# Editing an antibody against a human FUBI-like protein

The starting design is an antibody Fv set against the human putative ubiquitin-like protein FUBI-like protein ENSP00000310146. All structures and outcomes here are computed predictions, untested by experiment.

Target sequence: MRGRRRAWRGAWRGGGAADLSLLCPQVAYVRARELHTLEVTGLETVAQSKAHVASLEGLIPEDKVVLLAGSPLQNEATLGQCGVEALTTLEVVGRRLGVHNV

Starting design: VH: QVQLQQSGPRLVRPSQTLSLTCAISGDSIDSDLTYYSWIRQSPSRGLEWLGRTFYLDEWYNDYAVSVKSRITVNPDTSRNQFTLQLNSVTPEDTALYYCARTEEDFDSSEKDKDYWGQGTLVTVSS VL: QSALTQPASVSGSPGQSITISCTGTSSGKVILIFLSWYQQHPDKAPKVLLYEVSKRPSGVSSRFSGSKSGNTASLTISGLQAEDQADYHCSSTTSSNTWVFGGGTKLTVL

Predicted complex (target, then binder):
Amino acid sequence: MRGRRRAWRGAWRGGGAADLSLLCPQVAYVRARELHTLEVTGLETVAQSKAHVASLEGLIPEDKVVLLAGSPLQNEATLGQCGVEALTTLEVVGRRLGVHNV
Amino acid sequence: QVQLQQSGPRLVRPSQTLSLTCAISGDSIDSDLTYYSWIRQSPSRGLEWLGRTFYLDEWYNDYAVSVKSRITVNPDTSRNQFTLQLNSVTPEDTALYYCARTEEDFDSSEKDKDYWGQGTLVTVSS
Amino acid sequence: QSALTQPASVSGSPGQSITISCTGTSSGKVILIFLSWYQQHPDKAPKVLLYEVSKRPSGVSSRFSGSKSGNTASLTISGLQAEDQADYHCSSTTSSNTWVFGGGTKLTVL
Repeated sequence: MRGRRRAWRGAWRGGGAADLSLLCPQVAYVRARELHTLEVTGLETVAQSKAHVASLEGLIPEDKVVLLAGSPLQNEATLGQCGVEALTTLEVVGRRLGVHNV
Repeated sequence: QVQLQQSGPRLVRPSQTLSLTCAISGDSIDSDLTYYSWIRQSPSRGLEWLGRTFYLDEWYNDYAVSVKSRITVNPDTSRNQFTLQLNSVTPEDTALYYCARTEEDFDSSEKDKDYWGQGTLVTVSS
Repeated sequence: QSALTQPASVSGSPGQSITISCTGTSSGKVILIFLSWYQQHPDKAPKVLLYEVSKRPSGVSSRFSGSKSGNTASLTISGLQAEDQADYHCSSTTSSNTWVFGGGTKLTVL
């Protein structure tokens, strides 16, 4: 019988199956130097997610770009608009200086 | 004004390596958010994307699963060109090969333009 | 299994509107927000008509429009003209950082 160890972890996580389900199915990953777990609702912007990971690694977010499947995402788009799904990996990579080609 | 010029052999024997070159004029190959791809076309498979190289803060590569074990795409900044190497070719690799350049600058509304080379028909036959 | 499915052919008369579909398969894991449409005339390289589903590059006629719904993208050509007779290809990225093309659609203008 293992119910008390399983029950302890499940019950502690959210007080409900819906909360646990949201955390599990809507986990995405962001790779910069290291891989980070990101809880996603789809309402976050690309810029918010980039800034969060940059702060964790001490990076400057303004000279980074977020890629999905090798293609750059617009900072103002939401993760939902970009089609980010559960278990999706985003990459935060450096970008050539001079991003202000205006 | 950007132009892509392809060169390379048109006949390759089975088991050899297919090597093609795409020279870029009118812009630098390491331009920001610019992707350089190889695509081939045959009557039986239509258009088939093979792989790409692109520069952000370093060079990156992505390859189609179907050829990943045999393909290499290399940039050459000193000659402003990029190459395709496809190892261990068979007659099924016979196709019209294109190189292409796509701009994906997310800071500009005019980006995602493409430029294509003239195409090289490569026959793999003994 | 093809990751993007297109009809093999469509036809229309001058002045009509036609629509070409491009559907991602459930196993293909295609990311439709990057979907592009290409026009290819005989003996020429493909030329981009639309990118990111509905965006038109400079110089492409507003007769070409794009949309998506569910797992299907659509190219609509209004006011069909003889020079629109060509092959049309859709393309997009996959979750494995690759690009794929649909099988292509031959448009005949009667």

Residues are numbered sequentially along each chain. Heavy Asp30 and Asp32 form salt bridges with target Arg96 and Arg95, respectively, while heavy Leu56 and Asp57 hydrogen-bond to the nearby target backbone. Heavy Leu33, Tyr35 and Glu104 gather around target Pro72. Light Ile31 and Phe34 cover target Leu68, and light Ile33 rests on target Cys82.

Each step is compared with the parent sequence, the best design so far.

## Step 1: heavy p.Glu104His

Does heavy p.Glu104His impair binding to the target?

Prediction: Yes, binding is impaired.

Heavy Glu104 lies against target Pro72. The histidine variant has no reliably modelled position on the target, so contacts cannot explain the loss. The edit is dropped.

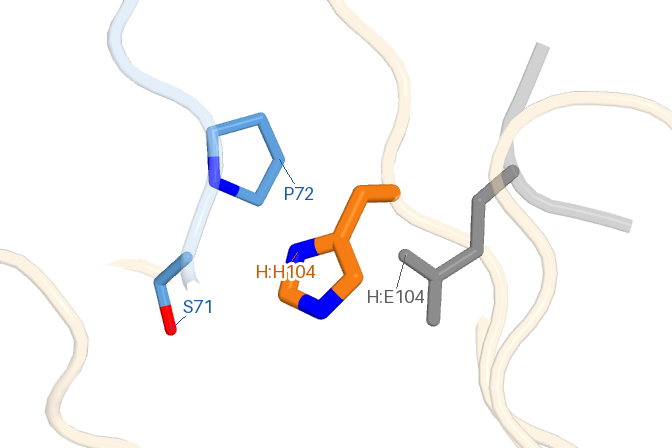
Heavy p.Glu104His beside target Ser71 and Pro72, with the old side chain gray, the new one orange and target residues blue. These views use one predicted model apiece and draw its polar contacts as dashes; the text goes by what most predictions agree on, which may be fewer bonds.

## Step 2: heavy p.Leu56Ile/p.Glu104His, light p.Trp99Val

Is heavy p.Leu56Ile/p.Glu104His with light p.Trp99Val a help, a hindrance, or neither for binding?

Prediction: Neither, really.

Heavy Ile56 touches target Val65 and Val93 as well as Leu67, but lacks leucine's backbone hydrogen bond to target Arg96. Heavy His104 still meets target Pro72, and light Val99 gives up a faint contact with target Ser71. Gains and losses may cancel. The parent sequence stays.

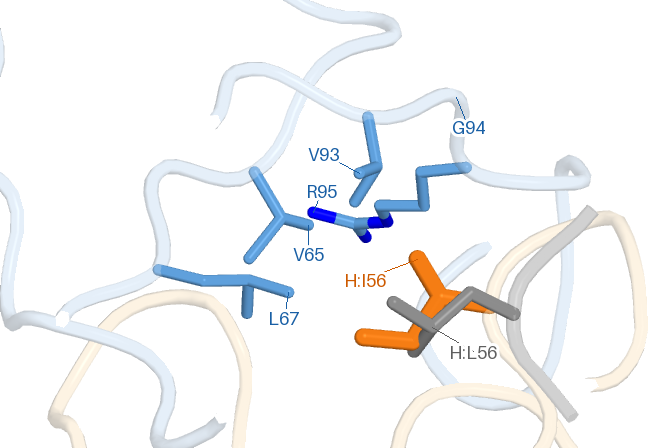
Heavy p.Leu56Ile among target Val65, Leu67 and Val93.

## Step 3: heavy p.Ser31Asp/p.Phe106Leu, light p.Trp99Val

What is the binding outcome of heavy p.Ser31Asp/p.Phe106Leu with light p.Trp99Val?

Prediction: An improvement.

Where heavy Phe106 leans on target Gln74, leucine reaches target Val65 and makes a backbone hydrogen bond with target Asn75. The backbones of heavy Asp105 and Asp107 also gain bonds to target Gln74. Neither heavy Asp31 nor light Val99 holds a steady contact. The smaller hydrophobic residue may let heavy CDR3 settle closer, though its effect is not isolated. All three edits carry forward.

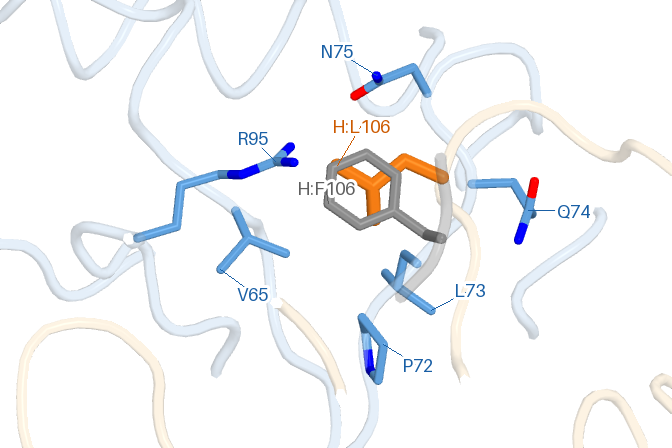
Heavy p.Phe106Leu with target Val65, Gln74 and Asn75.

## Step 4: light p.Ile33Lys

Which way does affinity move with light p.Ile33Lys?

Prediction: Sharply downward.

Light Ile33 sits against target Cys82, and the lysine variant finds no dependable fit. A charged side chain probably suits this nonpolar contact poorly. Isoleucine stays.

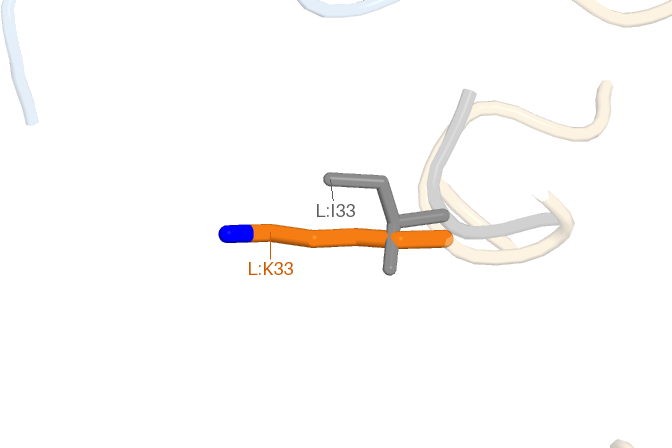
Light p.Ile33Lys, with the old binder laid onto the new pose and no target residue close enough to draw.

## Step 5: heavy p.Tyr55Phe/p.Asp57Ser/p.Lys111Arg, light p.Ile31Phe

Does heavy p.Tyr55Phe/p.Asp57Ser/p.Lys111Arg with light p.Ile31Phe impair binding?

Prediction: No, it improves binding.

Light Phe31 keeps isoleucine's contact with target Leu68 and extends to Ala69. Heavy Phe55 still lies on target Arg96, heavy Ser57 bonds to target Gly94 without aspartate's packing, and heavy position 111 remains out of steady contact.

Elsewhere, salt bridges form from heavy Asp105 to target Arg95 and from light Lys29 to target Glu85, while heavy Asp30 and Leu56 lose their bonds to target Arg96. The broader light-chain ring may help, but the credit belongs to the group. All four edits carry forward.

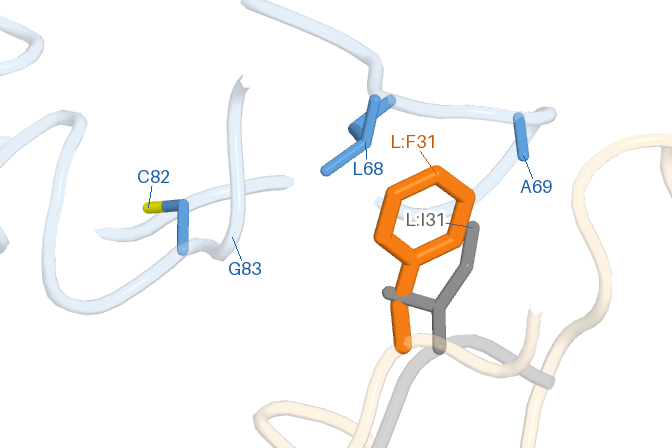
Light p.Ile31Phe near target Leu68, Ala69, Cys82 and Gly83.

## Step 6: heavy p.Ser57Val, light p.Phe34Ser/p.Ser95Trp

What is the verdict on heavy p.Ser57Val with light p.Phe34Ser/p.Ser95Trp: help, hindrance, or neither?

Prediction: A major hindrance to binding.

Light Phe34 spans target Leu68, Ser71 and Leu73, a surface serine is too small to cover. Heavy Val57 has no hydroxyl to offer target Gly94, and light Trp95 adds bulk where serine grazes target Ala69. Any of these could explain why no convincing complex emerges. None is kept.

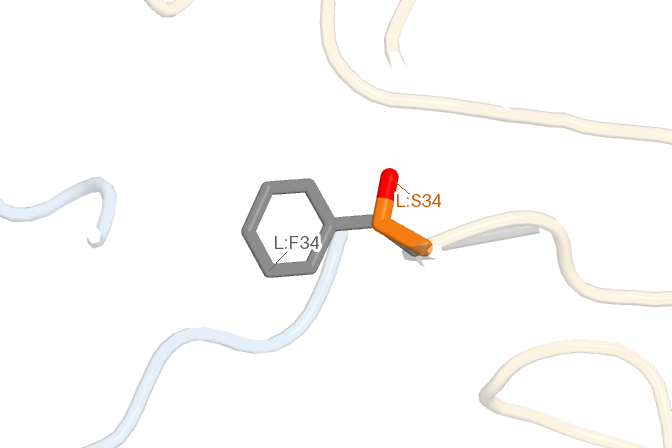
Light p.Phe34Ser, with the old binder overlaid on the new pose and no target residue within drawing range.

## Step 7: light p.Lys55Leu

What happens to binding with light p.Lys55Leu?

Prediction: A large reduction.

Light Lys55 only brushes target Gln74, yet with leucine the antibody cannot be placed with confidence. So slight a contact does not explain the size of the loss. Lysine stays.

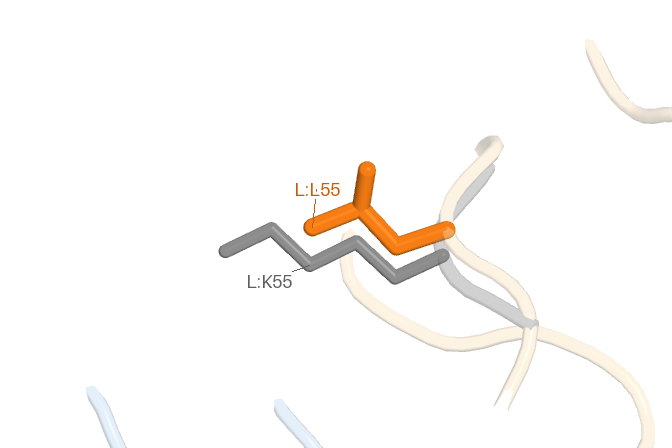
Light p.Lys55Leu, with the old binder superposed on the new pose and no target residue near enough to show.

## Step 8: heavy p.Leu106Ser

In which direction does heavy p.Leu106Ser move affinity?

Prediction: Steeply downward.

In this parent sequence, heavy Leu106 rests against target Gln74. Serine leaves the docking uncertain, suggesting that the position needs more nonpolar bulk than it supplies. Leucine stays.

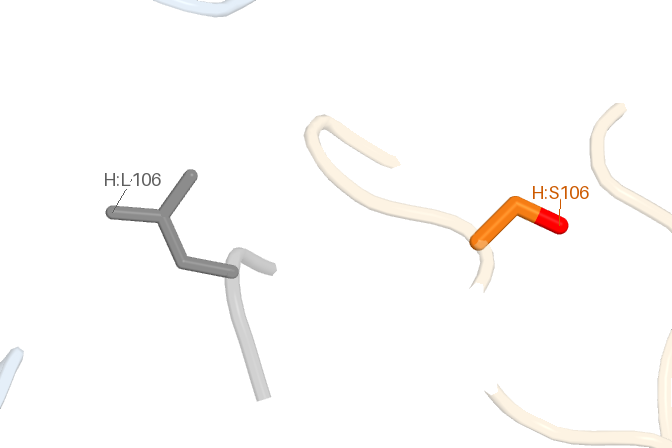
Heavy p.Leu106Ser, with the old binder laid onto the new pose and no target residue close enough to appear.

## Step 9: heavy p.Phe55Leu/p.Ser57Asp/p.Leu106Phe, light p.Thr93Phe

Does heavy p.Phe55Leu/p.Ser57Asp/p.Leu106Phe with light p.Thr93Phe impair binding?

Prediction: Yes, severely.

Heavy positions 57 and 106, beside target Gly94 and Gln74, regain their starting residues. Heavy Leu55 removes a ring from target Arg96, and light Phe93 replaces a small residue that touches target Ala69 and bonds to Ser71. Lost packing or crowding is plausible, but there is no trustworthy structure to settle it. The set is dropped.

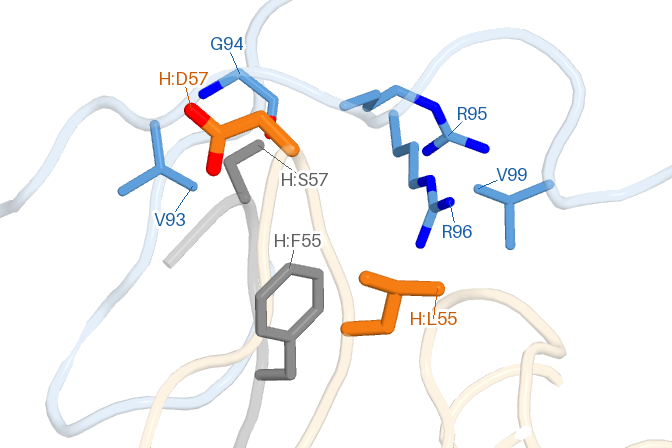
Heavy p.Phe55Leu/p.Ser57Asp with target Val93, Gly94, Arg95 and Arg96.

## Step 10: heavy p.Phe54Tyr/p.Ser57Asp, light p.Gly28Asp/p.Ile33Arg

Does heavy p.Phe54Tyr/p.Ser57Asp with light p.Gly28Asp/p.Ile33Arg help binding, hinder it, or neither?

Prediction: It hinders binding greatly.

In the parent sequence, heavy Phe54 skims target Gly70, heavy Ser57 bonds to target Gly94, and light Gly28 has no lasting contact. The variant's placement is unresolved. Light Arg33 puts a charge at the position facing target Cys82, echoing step 4, although the other edits may contribute. None carries forward.

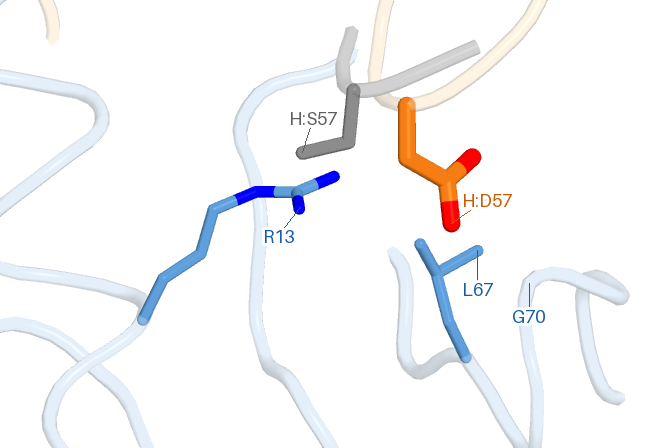
Heavy p.Ser57Asp with target Arg13, Leu67 and Gly70, the old binder overlaid on the new pose.

## Step 11: heavy p.Leu56Val/p.Leu106Met, light p.Thr94Val/p.Asn97Met

What is the binding outcome of heavy p.Leu56Val/p.Leu106Met with light p.Thr94Val/p.Asn97Met?

Prediction: A steep reduction.

Heavy Leu56 covers target Val65, Leu67 and Val93, which the shorter valine may struggle to reach. Heavy Leu106 meets target Gln74, and both light positions border target Ala69. Without a credible new complex, the cause stays open. The parent sequence stands.

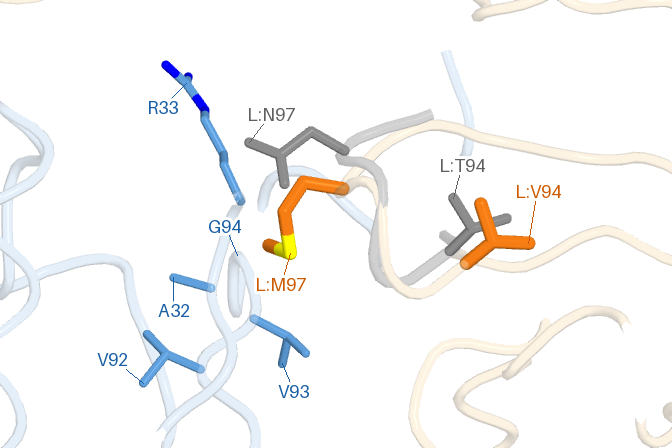
Light p.Thr94Val/p.Asn97Met near target Ala32, Arg33 and Val93, the old binder superposed on the new pose.

## Step 12: heavy p.Leu33Asp/p.Arg52Ser/p.Phe55Asp, light p.Phe34Leu

Where does affinity go with heavy p.Leu33Asp/p.Arg52Ser/p.Phe55Asp and light p.Phe34Leu?

Prediction: Far downward.

Heavy Leu33 and Phe55 lie along target Arg95 and Arg96. Aspartates might seem good partners for arginines, but they sacrifice packing surface. The set also replaces heavy Arg52, which bonds to the backbone of target Ala69, and removes the light Phe34 ring. No clear binding arrangement remains to separate these effects, and all are dropped.

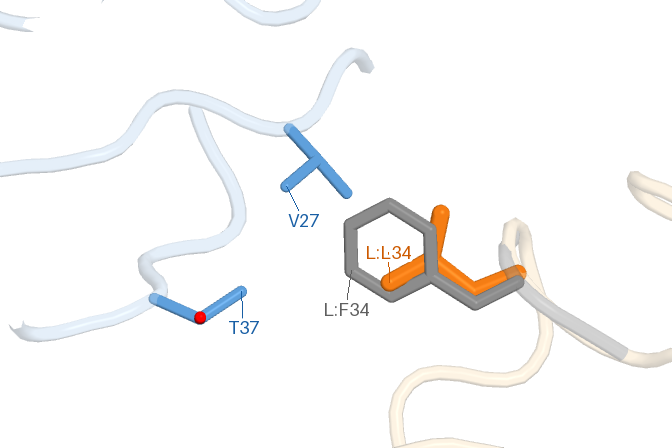
Light p.Phe34Leu near target Val27 and Thr37, the old binder laid onto the new pose.

## Step 13: heavy p.Tyr35Trp/p.Ser57Asp, light p.Thr93Gln

Does heavy p.Tyr35Trp/p.Ser57Asp with light p.Thr93Gln impair binding?

Prediction: No; binding is left about the same.

Like tyrosine, heavy Trp35 offers a ring to target Pro72 and a hydrogen bond to the backbone of target Gly70. Heavy Asp57 adds packing against target Gly94. Light Gln93 keeps the bond to target Ser71 and shifts its packing there from Ala69. The largely conserved chemistry may explain the even result. The parent sequence stays.

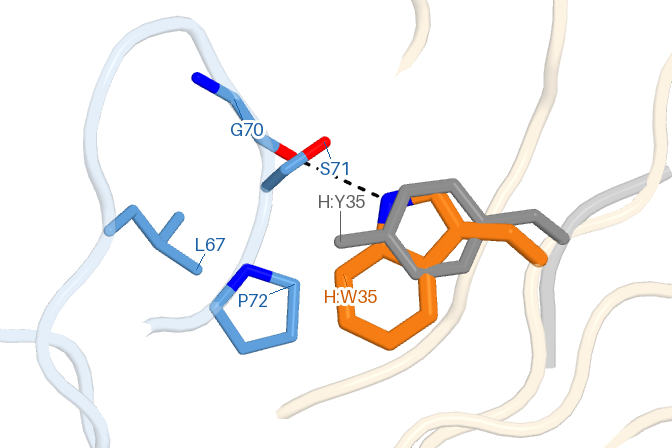
Heavy p.Tyr35Trp beside target Leu67, Gly70, Ser71 and Pro72.

## Step 14: heavy p.Tyr35Trp/p.Arg52Asn, light p.Phe31Leu/p.Glu52Gln

Is heavy p.Tyr35Trp/p.Arg52Asn with light p.Phe31Leu/p.Glu52Gln a help, a hindrance, or neither?

Prediction: A severe hindrance to binding.

Heavy Trp35 is tolerated in step 13, so suspicion falls elsewhere. Heavy Asn52 may be too short to reach target Ala69, light Leu31 lacks the ring covering target Leu68 and Ala69, and light Gln52 alters a marginal contact with target Gln74. The modelled complex is too uncertain to decide, and the set is dropped.

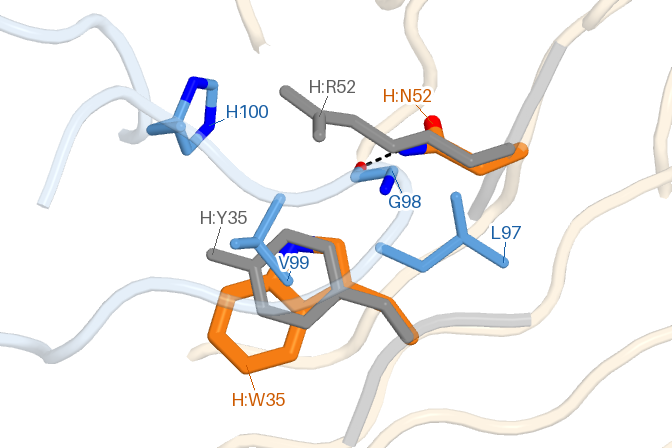
Heavy p.Tyr35Trp/p.Arg52Asn near target Leu97 through His100, the old binder overlaid on the new pose.

## Step 15: heavy p.Ser57Asp

What does heavy p.Ser57Asp alone do to binding?

Prediction: It brings an improvement.

Serine hydrogen-bonds to target Gly94; aspartate pairs with it backbone to backbone and also packs against it. Heavy Leu56 regains its backbone bond to target Arg96, and heavy Arg52 bonds to target Ser71. Better backbone alignment may outweigh the losses, which include the salt bridge from heavy Asp105 to target Arg95.

The edit carries forward. Its benefit alone suggests that accompanying edits mask it in steps 9, 10 and 13.

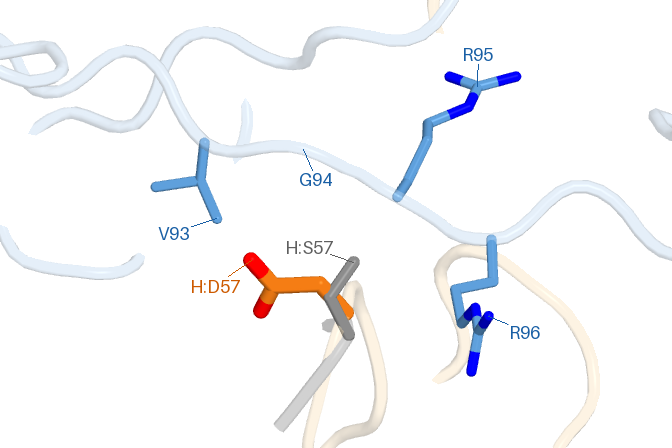
Heavy p.Ser57Asp beside target Val93, Gly94, Arg95 and Arg96.

## Step 16: heavy p.Leu56Ile/p.Glu104His, light p.Thr93Ser

Which way does affinity move with heavy p.Leu56Ile/p.Glu104His and light p.Thr93Ser?

Prediction: Downward.

Heavy Ile56 keeps leucine's contacts and adds target Arg95, while heavy His104 stays on target Pro72. Light Ser93 still bonds to target Ser71 but, lacking threonine's methyl group, no longer packs against it or Ala69. Heavy Arg52 also loses its bond to target Ser71. These losses may matter, as may the histidine, unfavorable alone in step 1. None of the edits is kept.

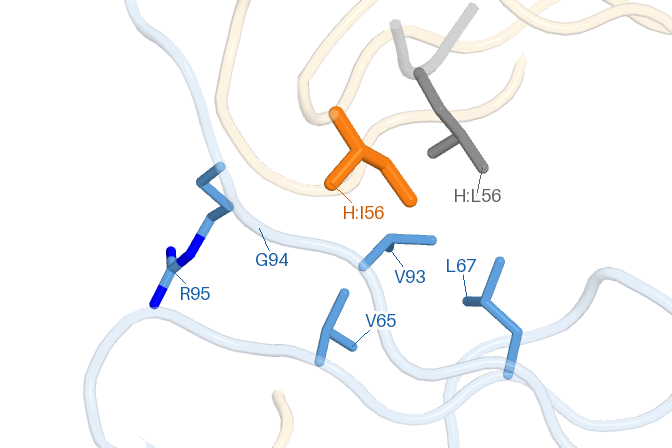
Heavy p.Leu56Ile with target Val65, Leu67, Val93 and Arg95.

## Step 17: heavy p.Asp32Ala/p.Phe54Asp, light p.Phe34Trp/p.Lys55His

Does heavy p.Asp32Ala/p.Phe54Asp with light p.Phe34Trp/p.Lys55His impair binding?

Prediction: Yes, greatly.

Heavy Ala32 cannot keep the salt bridge to target Arg95, and heavy Asp54 introduces charge near target Gly70. Light Trp34 enlarges a ring fitted against target Leu68 and Ser71 through Leu73, while light His55 replaces a lysine now bonded to target Gln74. No reliable pose results, and any of the edits could be responsible. All are dropped.

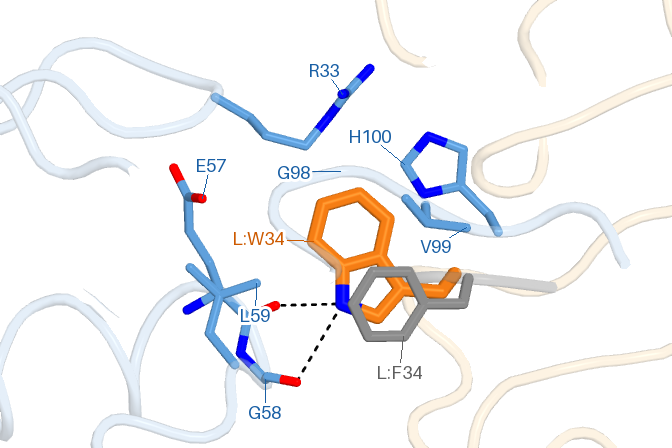
Light p.Phe34Trp near target Arg33, Glu57, Leu59 and Val99, the old binder superposed on the new pose.

## The resulting design

The best design overall comes from step 15: VH: QVQLQQSGPRLVRPSQTLSLTCAISGDSIDDDLTYYSWIRQSPSRGLEWLGRTFFLDEWYNDYAVSVKSRITVNPDTSRNQFTLQLNSVTPEDTALYYCARTEEDLDSSERDKDYWGQGTLVTVSS VL: QSALTQPASVSGSPGQSITISCTGTSSGKVFLIFLSWYQQHPDKAPKVLLYEVSKRPSGVSSRFSGSKSGNTASLTISGLQAEDQADYHCSSTTSSNTVVFGGGTKLTVL

It carries heavy p.Ser31Asp/p.Tyr55Phe/p.Phe106Leu/p.Lys111Arg and light p.Ile31Phe/p.Trp99Val, with heavy Asp57 restored. It is predicted to bind far better than the starting design, with moderate confidence in the modelled interface.

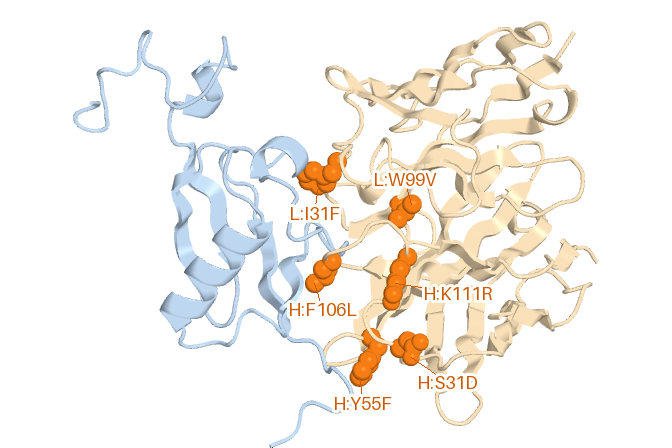
The final complex, target pale blue and binder pale orange, with side chains that differ from the start as orange spheres.

## What this target wants

The predictions favor nonpolar cover over two target patches. Heavy Leu33, Leu56 and Leu106 meet at target Val65, with heavy Leu56 extending to target Leu67 and Val93. Light Phe31, Ile33 and Phe34 cover the region around target Leu68 and Cys82. Single edits support hydrophobic side chains at heavy 106 and light 33; the other preferences rest on contacts and grouped edits.

Around these patches, the models favor aspartate over serine at heavy 57, beside target Gly94, and lysine over leucine at light 55, beside target Gln74. The favored design also keeps an acid at heavy 32 for target Arg95, a hydrogen-bonding aromatic at heavy 35, and heavy Arg52 and light Thr93 along target Ala69 to Ser71.

The predictions argue against positive charge at light 33, serine at heavy 106 and histidine at heavy 104. Less directly, they discourage replacing light Phe34 or heavy Arg52, since every combination that does so fares far worse.